# Fitting a minibinder to a charged face of a RidA protein

A surface rich in charged side chains poses a chemical problem: water already serves those groups well, so a binder must repay the cost of displacing it with well-placed polar partners and nonpolar packing. Our target, a RidA family protein from Alphaproteobacteria, offers such a surface, built from helices and loops, with acids and bases lying among a few hydrophobic residues. All structures and binding effects here are computed, not measured, and may be mistaken.

Target sequence: MADIKRINSIKNRLSSAVIHNDTAYLSGQVPWDAQNESIEDQTLDVLTKIDQTLADAGTSKDKLLSATIWLTHMEDFDAFNTVWDRWIPEGCEPSRATVGAPLAQLKNHEFRIEIAVIAAI

Starting minibinder, 90 residues: QDYPDVFRLLRRALELLKERSGGKVVARATVLSREDGDWDFVFIGRNKDDDDEDDAKRKRKILTVPIPKDQELTEELAEEIVEAALEFFR

At the start, the binder's first helix lays Y3, F7 and R11 against the target. Its first strand runs from R28, near the target's D33 and D45, through T30 and L32 to S33, which hydrogen-bonds with the target's R86. D40 and I44 on the binder's second strand and R60 in a loop also make contact. Every replacement is in the binder, and each design is made from the running best and compared with it.

## The strand beside the target's R86

The complex between the target and the V31->L + L32->V + R34->E + K57->Q variant is predicted to bind far less tightly than the starting design. On the first strand, L31 keeps the backbone hydrogen bond to the target's K61, V32 still rests on the target's R86 and W87, and E34 gains a salt bridge to that arginine. The loop residue Q57 reaches the target's Q35, while the binder's R11 leaves the target's A55. These contacts do little to explain so large a decline.

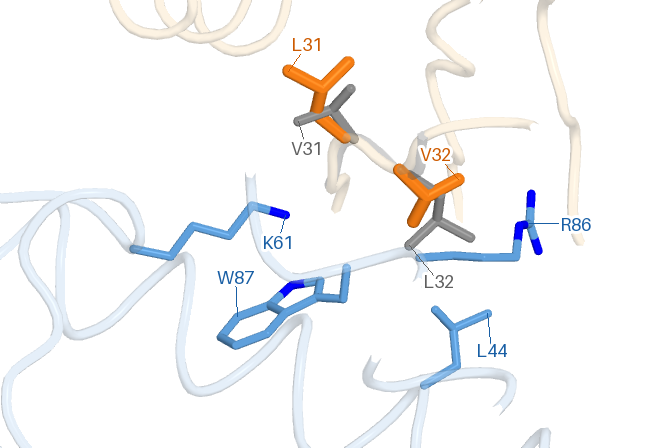
L32->V and V31->L near the target's L44, K61, R86 and W87, with old side chains gray, new ones orange and target residues blue. Throughout, dashed lines are the polar contacts of just the one model drawn; a bond that most other predictions lack is treated as absent in the text.

With L32->E alone, predicted binding weakens greatly. Glutamate forms a salt bridge with the target's R86 but gives up leucine's packing on the target's W87. The binder's S33 also loses some of its hydrogen bonding to R86, and the binder's D40 loses its salt bridge. The new ion pair seems a poor trade for the arrangement it disrupts.

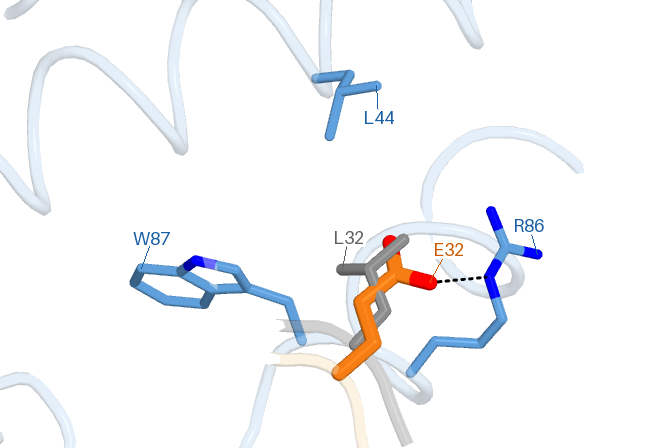
L32->E with the target's L44, R86 and W87.

## The first helix and the face of the sheet

Introduce P4->Q + F7->V + R11->V + R60->V and the model gives a decline in binding. Q4 adds a hydrogen bond to the target's D62, but the short valines at helix positions 7 and 11 no longer reach the target's S60 and A55. In the loop, V60 still touches the target's D33 but lacks arginine's hydrogen bond to that backbone and its salt bridge to the target's D45. Lost reach and lost charge are both plausible causes.

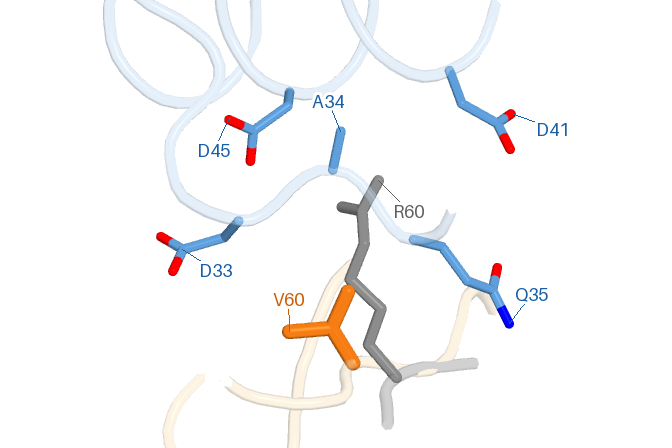
R60->V with the target's D33, A34, Q35, D41 and D45.

In a word, the prediction for F7->W is better. Phenylalanine lay against the target's S60, and the broader indole spans both S60 and D51. The added surface probably outweighs the contact that the binder's R11 loses with the target's A55. W7 is carried forward, and in this new running best R11 hydrogen-bonds to the target's Q52.

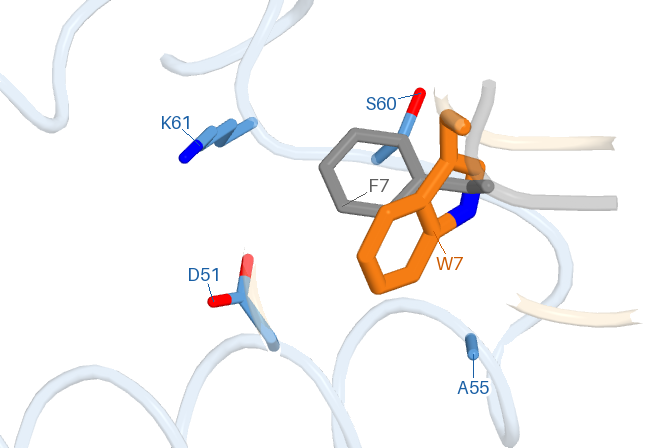
F7->W with the target's D51, A55, S60 and K61.

According to the prediction, Y3->W + W7->Y + T30->E + I44->Y makes the binder much worse at holding the target. The new aromatics keep the old packing and add contacts, including hydrogen bonds from Y7 to the target's D51 and from Y44 to its R86. On the first strand, however, T30 had nestled against the target's T48 and W87 while hydrogen-bonding to its D51, K61 and W87. E30 trades all this for a salt bridge to R86, and the binder shifts position. Losing the compact threonine is a likely cause, though it is not tested alone.

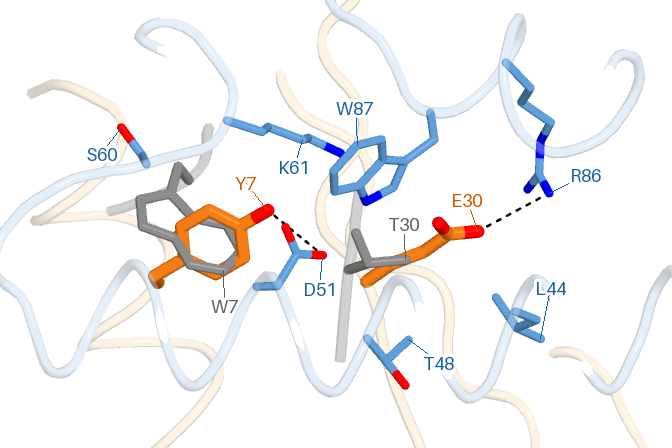
T30->E and W7->Y with the target's L44, T48, D51, S60, K61, R86 and W87.

Y3->F + A29->G + D38->S + I44->K leaves predicted binding about unchanged, so it is not kept. F3 loses tyrosine's hold on the target's K61, D62 and P89, while strand positions 29 and 38 make little or no contact either way. K44 turns from the target's L44 to its acidic patch, engaging D33 and forming a salt bridge with D45. The binder again shifts, and gains near the acids may offset the loss at the helix.

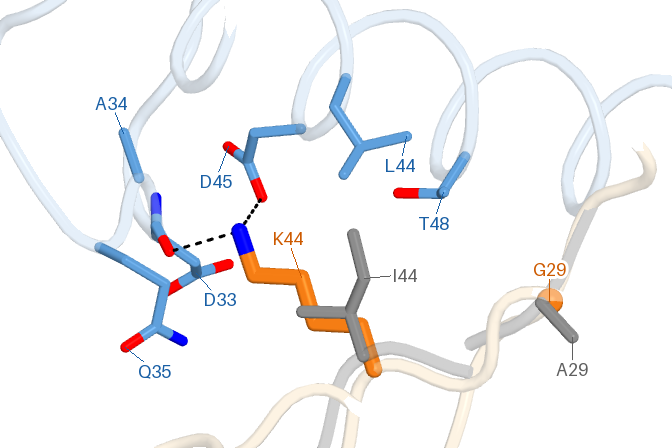
I44->K and A29->G with the target's D33, A34, Q35, L44, D45 and T48.

The Y3->F + R28->A + R58->K + I62->R variant is expected to bind less tightly than the running best. R28 had formed salt bridges with the target's D33 and D45 and lain along its T48 and K49, whereas alanine only grazes T48. F3 again disengages, and the binder's W7 moves from the target's D51 toward the patch that Y3 covered. K58 makes no lasting contact, and a salt bridge from R62 to the target's D41 apparently cannot cover the losses.

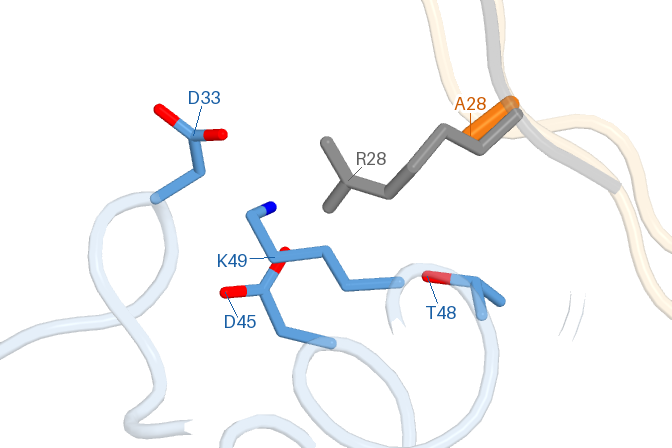
R28->A with the target's D33, D45, T48 and K49.

## Along the first strand

With L32->P, modelled binding weakens sharply. Proline still meets the target's R86 but not its W87, and the binder's S33 loses a hydrogen bond to the R86 backbone. Proline lacks an amide hydrogen and fits a strand poorly, so it may disturb the backbone as well as the packing.

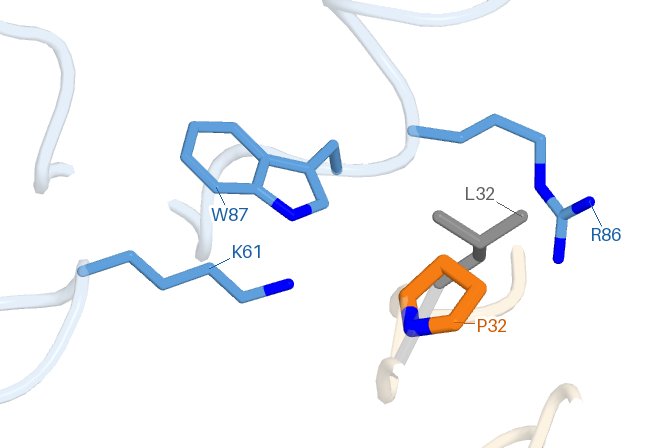
L32->P with the target's K61, R86 and W87.

Introduce Y3->L + R28->H + A29->E + I44->M and what you get is a steep predicted decline. L3 keeps tyrosine's partners, and M44 extends from the target's L44 to its D45 and T48. H28 stays against the target's T48 and K49 but drops arginine's salt bridges. E29 brings a negative charge near the target's D51, though it hardly makes contact. The binder's W7 and R11 also lose the target's S60 and Q52, respectively, so no single culprit stands out.

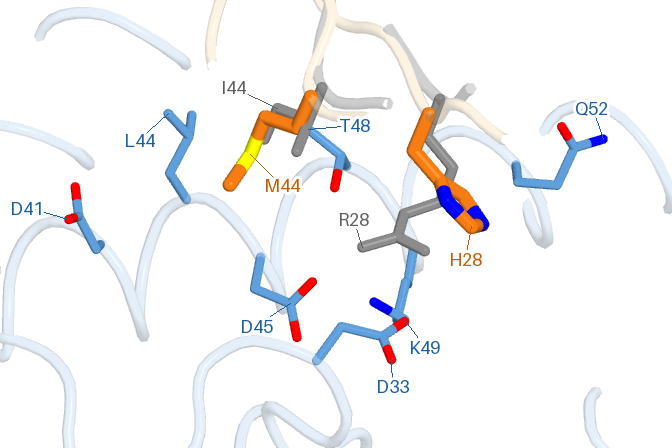
R28->H and I44->M with the target's D33, D41, L44, D45, T48, K49 and Q52.

Summed up in a word, R28->I + A29->G + I44->Q + K57->R is predicted to be better. Isoleucine gives up arginine's salt bridges but packs against the target's T48, K49 and Q52, and it removes a positive charge from beside K49. Q44 exchanges packing on the target's L44 for a hydrogen bond to its D45, perhaps making up for the departed arginine. G29 barely reaches the target, and R57 has no steady partner. The binder's R60 and I62 gain contact with the target's Q35, while W7 leaves its S60.

Alanine and histidine at position 28 also removed the charge, and those designs declined, so charge relief alone is an unconvincing explanation. The credit belongs to the group, and all four replacements join W7 in the running best.

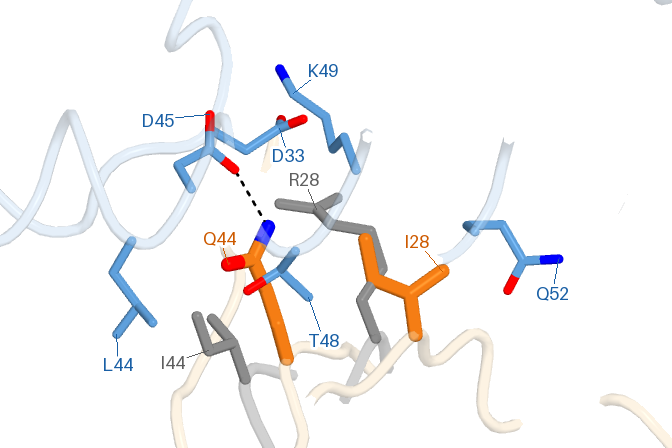
R28->I and I44->Q with the target's D33, L44, D45, T48, K49 and Q52.

## The flanking loop, the helix and the strand

R11->L + D40->Y + R60->E + K61->L makes the binder, by prediction, far worse at holding the target. L11 cannot hydrogen-bond to the target's Q52, Y40 loses the salt bridge to its R86, and L61 loses a marginal contact with its Q35. E60 places an acid beside the target's D33 and D45. Repulsion there probably compounds the loss of polar partners.

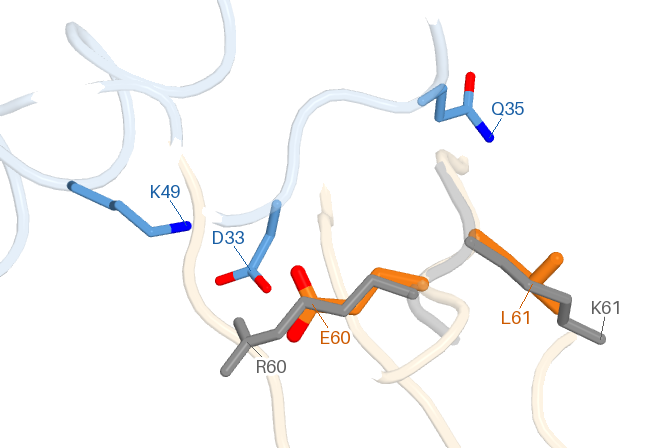
R60->E and K61->L with the target's D33, Q35 and K49.

L32->P, now made in the updated running best, again greatly weakens computed binding. Contact with the target's W87 disappears, the binder shifts, and its Y3 comes away from the target's K61, D62 and P89. A change in the strand can evidently be felt at the helix.

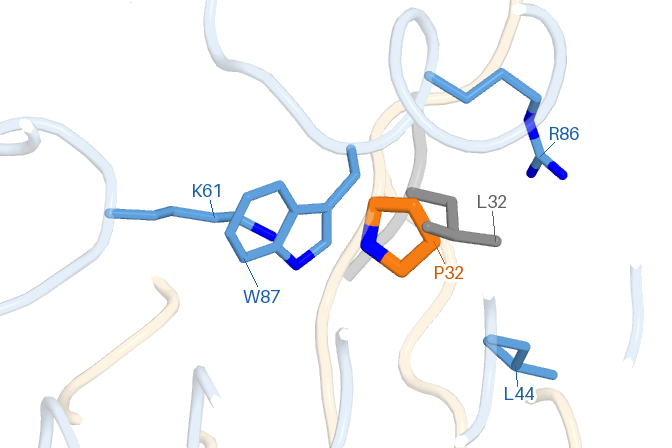
L32->P with the target's L44, K61, R86 and W87.

The complex with the Y3->K variant is predicted to be much less tight than the running best. Tyrosine covered the target's K61, D62 and P89, whereas lysine finds no steady partner, even with an aspartate available. Lost packing may be only part of the reason, since F3 lost the same contacts in a design that held level. Lysine's charge near the target's K61 could add a penalty, or that design's other replacements may have compensated.

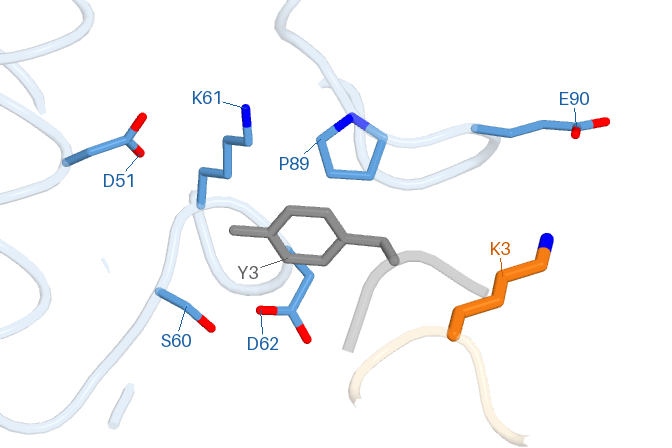
Y3->K with the target's D51, S60, K61, D62, P89 and E90.

With I28->W + L32->Y + D40->S + I62->F, predicted binding falls a long way. W28 and Y32 touch the same target residues as their predecessors, and F62 moves from the target's Q35 to its L44. S40 loses the salt bridge to the target's R86, while the binder's S33 and R60 lose backbone hydrogen bonds to R86 and Q35, respectively. The larger rings may crowd these polar contacts, though their effect cannot be separated from the loss of D40.

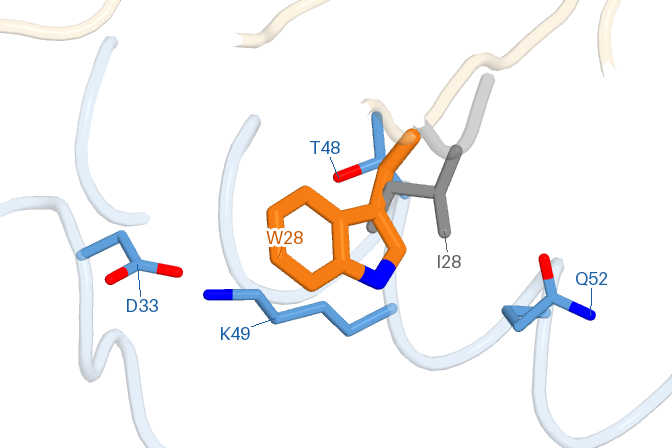
I28->W with the target's D33, T48, K49 and Q52.

Introduce R11->E and the expected result is a decline in binding. Arginine's hydrogen bond to the target's Q52 goes, and glutamate merely brushes its A55. The binder's Y3 also loses its packing, suggesting that R11 helps seat the whole helix.

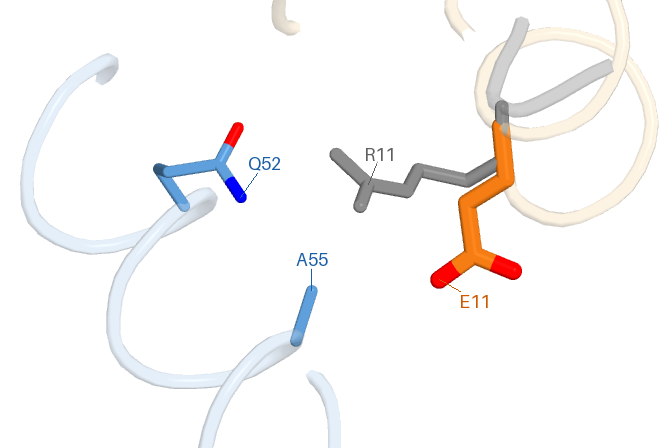
R11->E with the target's Q52 and A55.

The short verdict on L32->S + R34->Y + V42->E + R58->K is far worse, as modelled. Y34 replaces a like charge beside the target's R86 with packing, E42 settles against the target's L44, and K58 remains peripheral. But S32 does not reach the target's W87, and the binder's S33 and R60 lose hydrogen bonds to R86 and Q35. The pattern resembles the single replacements of L32, making serine a reasonable suspect.

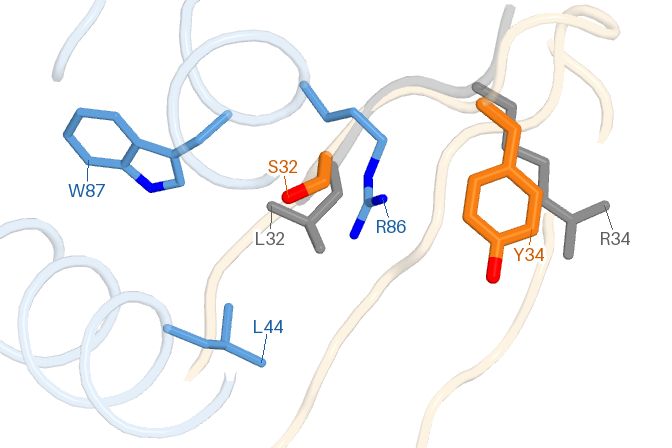
L32->S and R34->Y with the target's L44, R86 and W87.

According to the prediction, L32->D leaves the binder much worse at holding the target. Aspartate makes no steady contact with either R86 or W87 of the target, and the binder adopts a different pose altogether. A short, charged side chain appears unable to fill leucine's place.

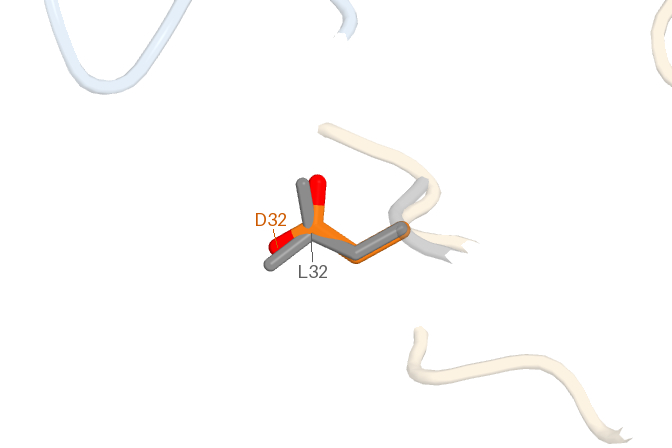
L32->D, with the old binder laid onto the new pose and no target residue close enough to draw.

## The whole interface

The best design overall carries F7->W + R28->I + A29->G + I44->Q + K57->R. It is predicted to bind better than the start, and its interface is modelled with confidence.

Final sequence: QDYPDVWRLLRRALELLKERSGGKVVAIGTVLSREDGDWDFVFQGRNKDDDDEDDARRKRKILTVPIPKDQELTEELAEEIVEAALEFFR

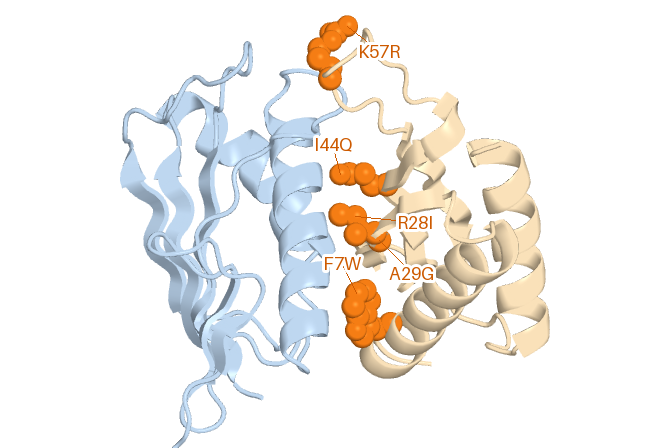
The final complex, with the target pale blue, the binder pale orange and side chains that differ from the start as orange spheres.

The predictions favor a first strand with leucine at position 32, lying on the target's R86 and W87. Every design that replaces it fares far worse, including those with valine or tyrosine that keep both partners, so exact shape seems to matter. Around it they favor keeping the small, hydrogen-bonding T30 and the binder's S33 and D40 as partners for R86, although none of these is tested alone.

On the helix, they favor tyrosine at 3 over the target's K61, D62 and P89, tryptophan at 7 against its D51, and arginine at 11 reaching its Q52. Toward the acidic patch, they favor a combination of isoleucine at 28 along the target's T48, K49 and Q52 and glutamine at 44 meeting its D45, with arginine retained at 60.

They disfavor acids or proline at 32, lysine at 3, glutamate at 11 and, less certainly, acids at 30 and 60. On this charged surface, a new salt bridge does not appear to repay the loss of close packing and hydrogen bonds along the strand.